The target was a bacterial O-acetylhomoserine aminocarboxypropyltransferase, or possibly one domain of it: MPKGQGAILTFGLKGGVEAGKKLIHSVELFSHLANVGDSKSLIIHPASTTHQQLTEEDQLAAGVTPGMIRLSIGTEAIEDILEDLGQAIGKSQE

The starting design was a 92-residue minibinder: PGMKFVITDDGEKYNVDIDPDDDSFEITIKNKRKTYILRGEKKKDGSWKVTETSDSPEARLLFKYAALMMFIYAAANGLPLDQVLALINALQ

A model of the two together, with the target as the first chain:
């Protein structure tokens, strides 16, 4: 039986695919992979990972925008989550 | 300008509407059956106070996620973060 997940949060990052890739490569606390541990926060940039084989038109038809980011929030201290996201978002918008 | 987004928690979708103002804000979180409201105001000394909140474990958790999304939006748009961090502290 699969375990229930914590909250799934989705937002759109300005700067298209390149900003999304920069964001996921700049985080330090979040994992990029859907690992077996439910305690770890996850971050996914679908356009460059799970949906990278699709054209932009087909991604949009599937509901995936270029800057779309999906988070799953684990059990880390909220202060650490905010610090990591803040620094990574900052780098993505340089 | 307000923010609208969706939180999915344990398979349930909630619509979130955040209406910030200079000295106040309101967060509305609802699905087909429930509506949760949180309001806050800036006091004369500059600190923030929650003036109204739906008080259940579910509501408190959802408001923390809403505050995280406010943080993300502010960080992504180069907006001041002090109000969002004050809200997060007030949701202790």
């Amino acid at each position: 039986m699969p375990k229930g997940q914590g909250a799934i949060l989705t937002f759109g990052l300005k700067g298209g695919v390149e900003a999304g890739k920069k964001l996921i490569h700049s985080v330090e606390l979040f994992s990029h992979l859907a690992n077996v541990g439910d305690s770890k926060s996850l971050i996914i940039h679908p356009a460059s990972t799970t949906h990278q084989q699709l054209t932009e038109e087909d991604q949009l038809a599937a509901g995936v925008t270029p800057g779309m980011i999906r988070l799953s929030i684990g059990t880390e201290a909220i202060e650490d989550i905010l610090e990591d996201l803040g620094q990574a978002i900052g780098k993505s918008q340089e | 300008p307000g923010m609208k987004f969706v939180i999915t928690d344990d398979g349930e979708k909630y619509n979130v509407d955040i209406d910030p103002d200079d000295d106040s804000f309101e967060i509305t979180i609802k699905n087909k059956r429930k509506t949760y409201i949180l309001r806050g105001e800036k006091k004369k000394d500059g600190s923030w106070k929650v003036t109204e909140t739906s008080d259940s474990p579910e509501a408190r958790l959802l408001f923390k996620y809403a505050a995280l999304m406010m943080f993300i939006y502010a960080a992504a748009n180069g907006l001041p973060l002090d109000q969002v961090l004050a809200l997060i502290n007030a949701l202790q």

The site combined the target strand from A7 to G12 with a largely hydrophobic surface, formed by that strand, nearby I73 and the helix running from I78 to I89. The binder's first strand lay alongside the target's, with T8 making a backbone hydrogen bond to target I8 and I7 resting on target L9.

The binder's first helix covered most of the rest. Its Y65 met target A7 and I73, L68 met L9, I73 and I81, and M69 also touched L9. Further along, binder F71 lay against target L82 and G86, I72 against F11, L85 and I89, and A75 against I89, while N77 hydrogen-bonded to target K14. From the binder's second helix, I88 reached target L82.

All structures and outcomes here came from computational prediction, and none was measured in an experiment. Each round mutated the best design so far, called the template, and was compared with it.

In round 1, A75W scored far below the template. The binder's alanine had sat against target I89, and with tryptophan there the complex could no longer be placed with confidence. A large, rigid indole was probably hard to accommodate so close to the target helix.

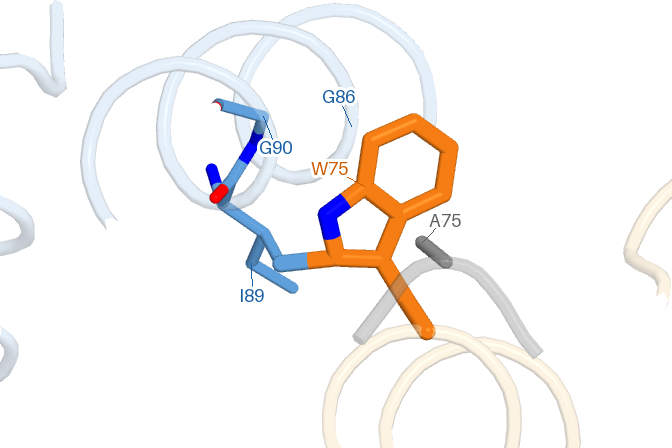
A75W is shown near target G86, I89 and G90, with the old side chain in gray, the new one in orange and the target's residues in blue. Only one of the repeated predictions is pictured each time, with dashes for its possible hydrogen bonds; the discussion ignores those that don't recur across predictions.

Round 2 tried I72L, which ranked far worse and gave no reliable binding mode. The isoleucine had lain between the target's strand and helix, touching F11, L85 and I89. Leucine is just as large and similarly hydrophobic but branches one carbon further out, so the result suggested that shape mattered here.

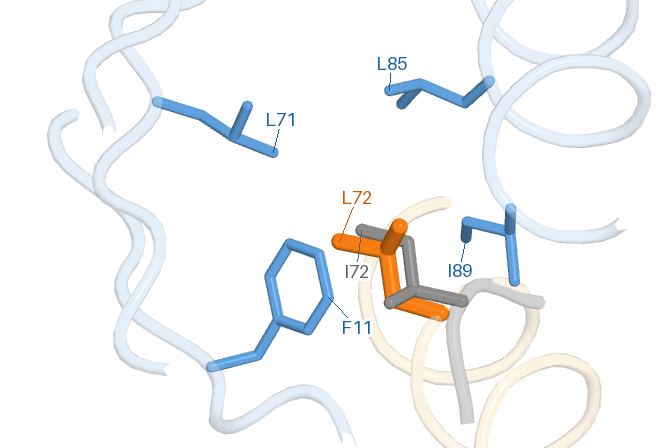
I72L is shown with target F11, L71, L85 and I89.

With Y65L+M69I in round 3, predicted affinity was far lower. Binder Y65 had covered target A7 and I73, and M69 had leaned on L9, but the variant had no trustworthy pose to compare. Losing the broad aromatic ring could have been responsible, as could replacing a flexible methionine with a stiffer, branched residue.

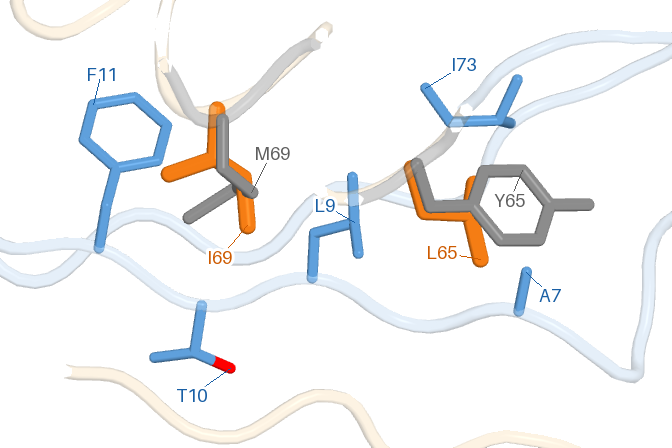
Y65L+M69I is shown against target A7, L9, T10, F11 and I73.

Round 4, D9Y+F71S, ranked worse. At binder position 9, aspartate had only grazed target G6 and A7, and tyrosine did no more than graze A7. Serine at 71 kept the contact with target L82 but gave up G86, while binder L68 picked up L82. Glycine leaves a flat patch on a helix that a ring can cover well, so removing the phenylalanine was a plausible cause, although the two mutations were not separated.

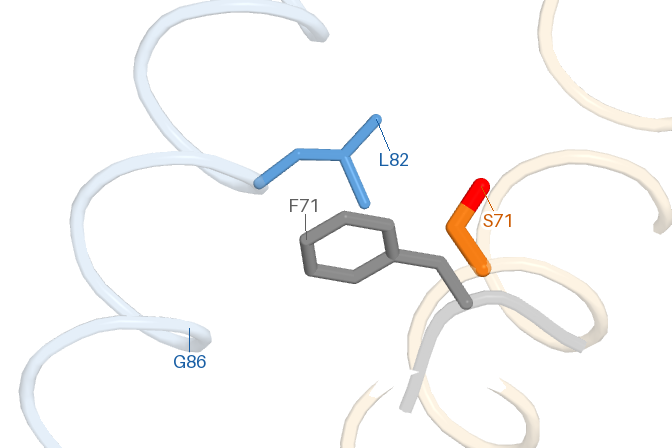
F71S is shown beside target L82 and G86.

I7R+T8W, in round 5, scored far below the template, and the prediction did not settle on a dependable complex. Both mutations lay in the binder's pairing strand. Arginine put a charge where isoleucine had touched the hydrophobic target L9, and tryptophan added bulk to the residue whose backbone bonded to target I8. Either might have upset the pairing.

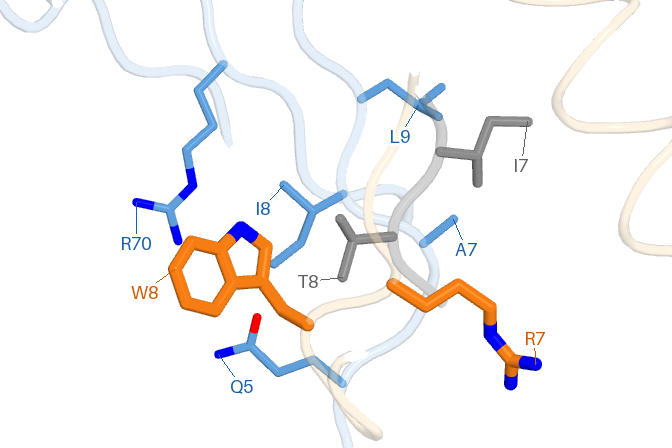
I7R+T8W is laid onto the earlier design's pose, with target Q5, A7, I8, L9 and R70.

In round 6, F71W ranked far worse, leaving the binder's position uncertain. Tryptophan preserved the aromatic character of the side chain that had covered target L82 and G86, but its larger ring system probably did not fit the same space.

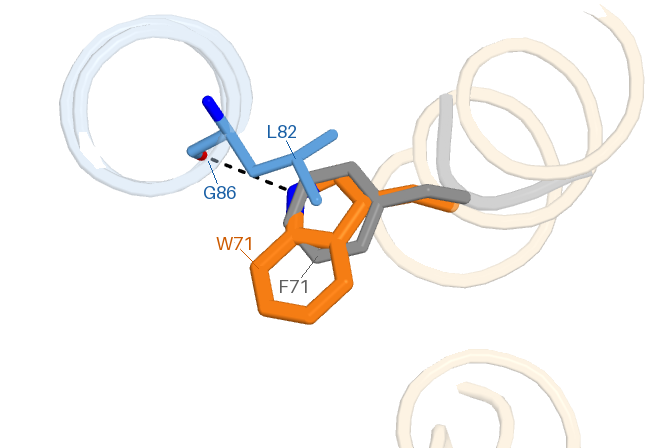
F71W is shown with target L82 and G86.

Predicted affinity was far lower for M69K in round 7, and no convincing pose emerged. Lysine is long and flexible like methionine, but it ends in a charge. Since the binder's methionine had rested on target L9, the likely cost was bringing that charge into a nonpolar part of the interface.

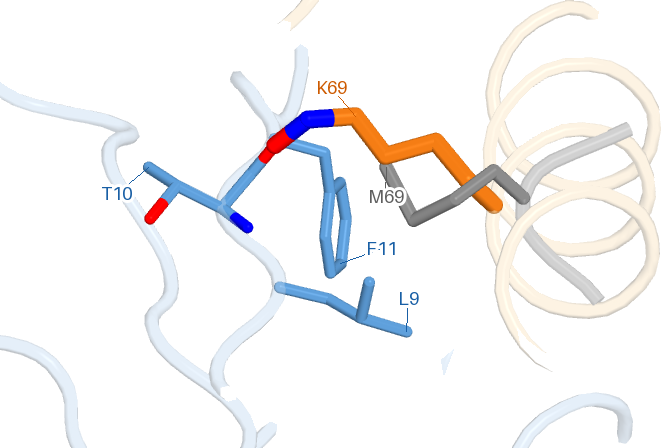
M69K is shown near target L9, T10 and F11.

Round 8 made N77H, which scored below the template. The binder's asparagine had hydrogen-bonded to target K14, whereas histidine merely lay against it. A new contact between binder Y65 and target L9 did not compensate. The amide oxygen of asparagine is a good acceptor for lysine, and that bond appeared to be worth keeping.

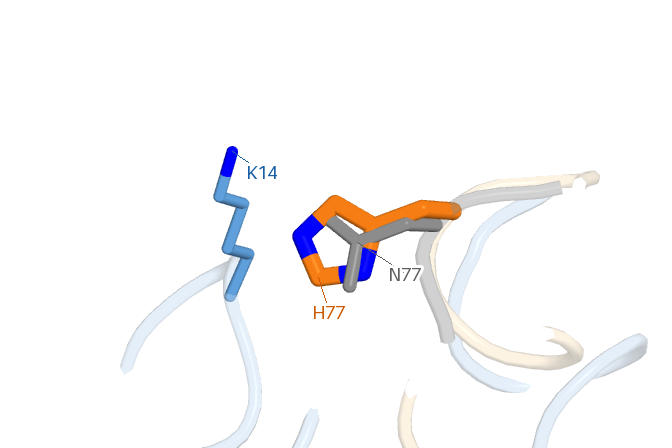
N77H is shown next to target K14.

A76P ranked worse in round 9. The binder's alanine had only brushed target L13, I89 and Q93, and proline made firmer contact with I89 and Q93. Binder Y65, L68 and M69 also gained contacts, with target L9, L82 and F11 respectively, but the bond from N77 to target K14 disappeared. Proline lacks a backbone NH and may have distorted this end of the helix enough to displace its neighbor.

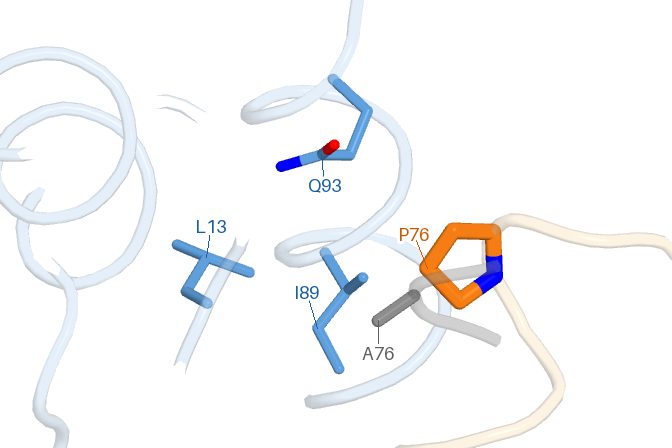
A76P is shown with target L13, I89 and Q93.

Round 10 combined T8L+F71W and scored far below the template. Neither the backbone bond to target I8 nor the packing over L82 and G86 could be assessed, because the pose was unreliable. F71W had done the same by itself, so this said little about leucine at binder position 8.

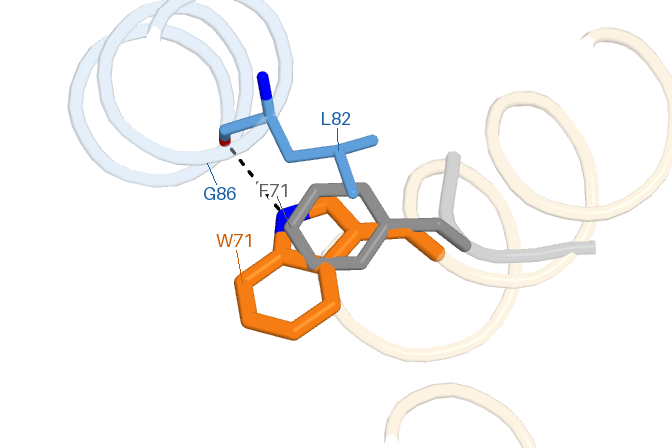
F71W is shown alongside target L82 and G86.

In round 11, D9F scored above the template and replaced it. Where the binder's aspartate had skimmed target G6 and A7, phenylalanine packed against A7. This gave a small hydrophobic contact at the edge of the strand pairing, which may have helped in this background. Tyrosine had not packed there in round 4, though it had been accompanied by F71S.

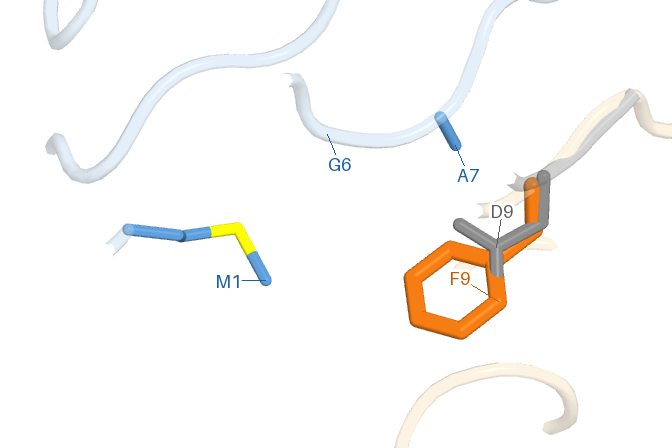
D9F is shown with target M1, G6 and A7.

Round 12 applied I7M+F71V, which ranked far worse than the new template and could not be positioned reliably. Both replacements were hydrophobic, but methionine lacked the β-branching that suited I7 to a strand beside target L9, and valine had much less reach than F71 over target L82 and G86. The loss could not be assigned to either alone.

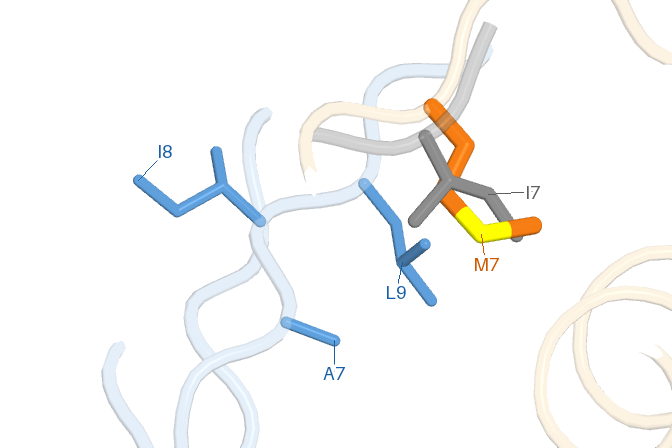
I7M is shown near target A7, I8 and L9.

I72L returned in round 13, now alongside F9, and its predicted affinity was lower than the template's. This time there was a pose to inspect: leucine still touched target F11 and L85 but had lost I89. That supported the idea that isoleucine's branching was better shaped to span this part of the site.

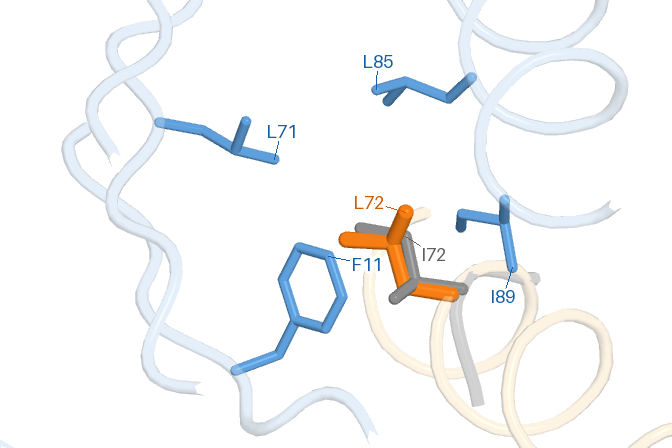
I72L is shown among target F11, L71, L85 and I89.

In round 14, A86P ranked worse. This position in the binder's second helix made no consistent contact with the target as either alanine or proline, yet nearby binder I88 lost its contact with target L82. The effect was presumably indirect, with proline disturbing the helix that held I88 in place.

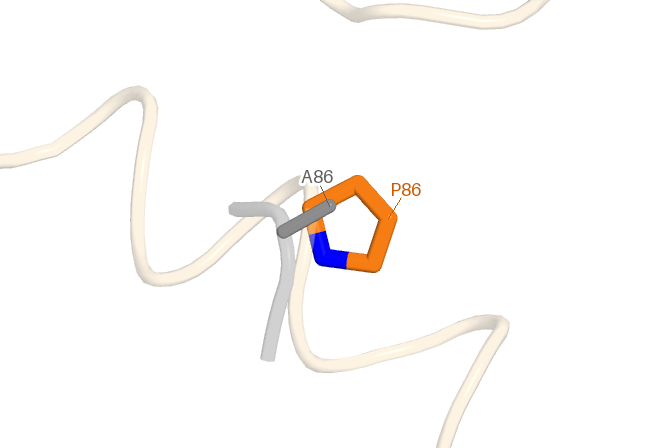
A86P is shown with no target residue close enough to be drawn.

Round 15 introduced A76I, which ranked better and became the template. In place of alanine's glancing contacts, isoleucine packed against target F11, L13 and K14, and binder F9 also gained a contact with target G4. The larger hydrophobic side chain seemed to fill unused space where the target strand ran into a loop. Unlike proline at the same position, it left the bond between binder N77 and target K14 intact.

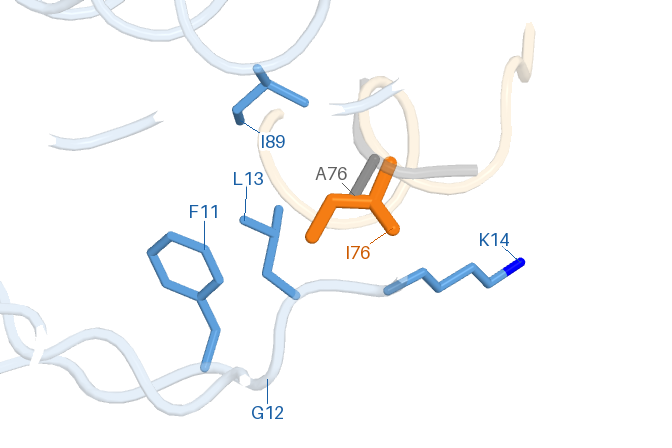
A76I is shown with target F11, G12, L13, K14 and I89.

T8K+A75Q scored above the template in round 16, and both mutations were carried forward. Lysine at binder position 8 kept the backbone bond to target I8 but lost the packing that threonine had made there in the template, and binder F9 lost target G4. Glutamine at 75 kept alanine's contact with target I89, lay against G86 and hydrogen-bonded to the backbone of that glycine. A slender, flexible amide could apparently fit where tryptophan had not. Its new bond was the more obvious explanation, but neither mutation was tested alone.

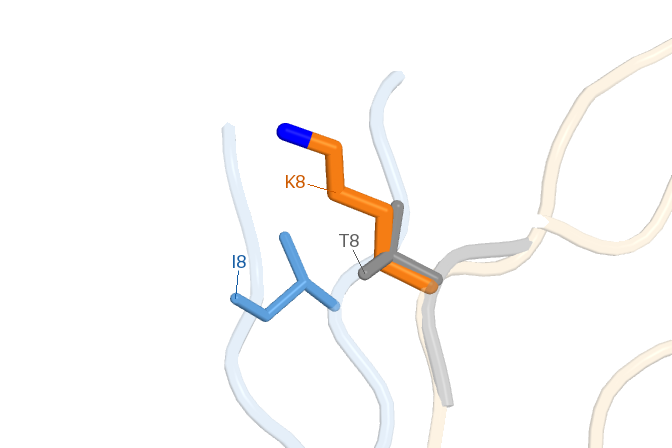
T8K is shown beside target I8.

In round 17, L68M ranked about level with the template and was not kept. Methionine retained the binder leucine's contacts with target L9, I73 and I81 and also reached I78 and L82. Either nonpolar side chain seemed adequate, and the contacts did not explain why the wider reach brought no gain.

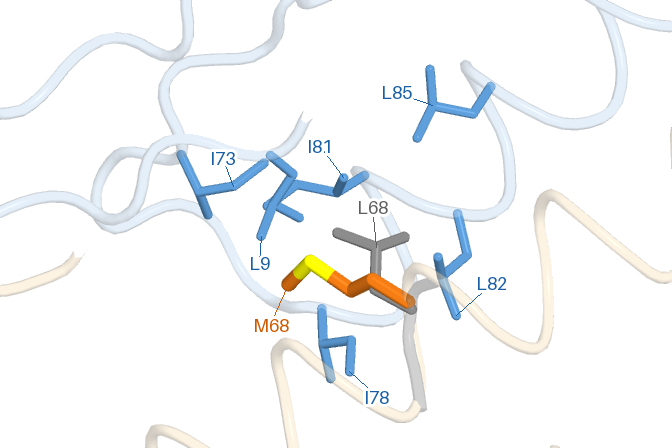
L68M is shown with target L9, I73, I78, I81, L82 and L85.

Round 18 made the reversion F9D, and predicted affinity was essentially unchanged, so the template kept F9. Aspartate now packed against target A7, as phenylalanine had, and against G4, while binder Y65 gained target L9. The advantage seen in round 11 thus appeared to depend on the background, perhaps mattering less once the later mutations were present.

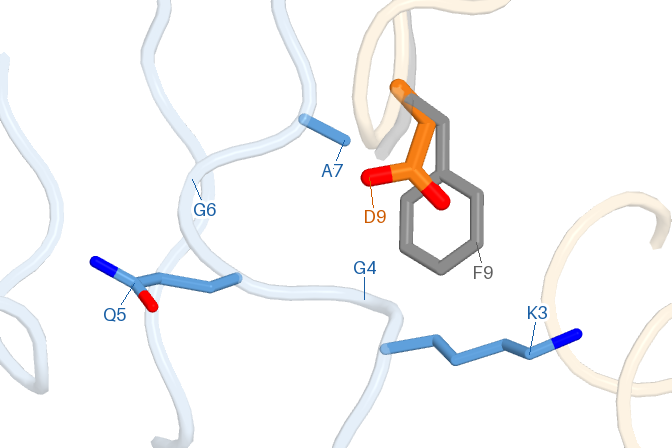
F9D is shown near target K3, G4, Q5, G6 and A7.

In round 19, V6Q+F9D scored about the same as the template, which stayed in place. Valine at binder position 6 had only brushed target I8, and glutamine brushed I8 and L9. Aspartate at 9 again maintained the contact with target A7. Both positions seemed peripheral enough to accept polar residues.

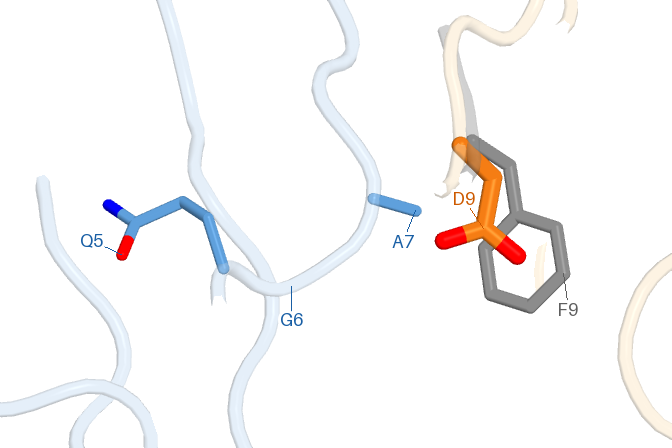
F9D is shown with target Q5, G6 and A7.

The best design was the one from round 16, carrying T8K+D9F+A75Q+A76I. It ranked far better than the start, and its predicted interface was confident. That interface also included a hydrogen bond from binder Q92 to target E79, which could not be traced to any one mutation.

Its sequence was: PGMKFVIKFDGEKYNVDIDPDDDSFEITIKNKRKTYILRGEKKKDGSWKVTETSDSPEARLLFKYAALMMFIYAQINGLPLDQVLALINALQ

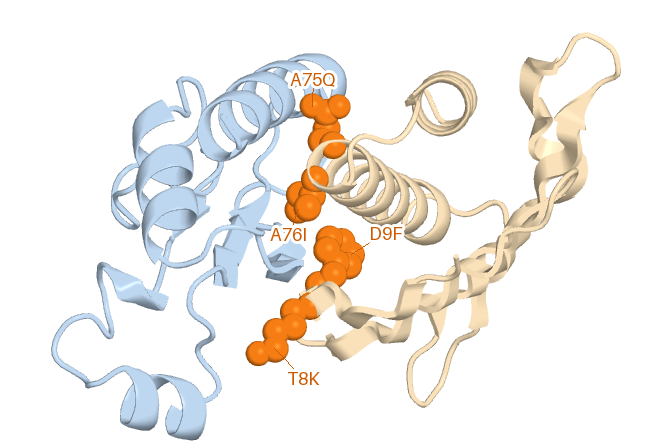
The whole final complex is shown with the target in pale blue, the binder in pale orange and the side chains that differ from the start as orange spheres.

The predictions favored a binder that paired its backbone with target I8 and laid closely fitting nonpolar side chains over the adjacent surface. On the binder, that meant isoleucine at 72 for target F11, L85 and I89, phenylalanine at 71 over L82 and G86, leucine or methionine at 68, and methionine rather than lysine at 69 beside L9. Binder I7 and Y65 belonged to the same surface, although they were only changed together with other residues, and I88 added a contact with target L82.

At the end of the binder's first helix, the predictions favored isoleucine at 76 against target F11, L13 and K14, and asparagine at 77 to bond with K14. Glutamine at 75, bonding to the backbone of target G86, was favored in combination with K8. Binder positions 6 and 9 were forgiving in the final background. The changes to avoid were tryptophan at 71 or 75, leucine at 72, a positive charge beside target L9, histidine at 77, and proline at helical positions 76 and 86, even where the residue itself lay away from the target.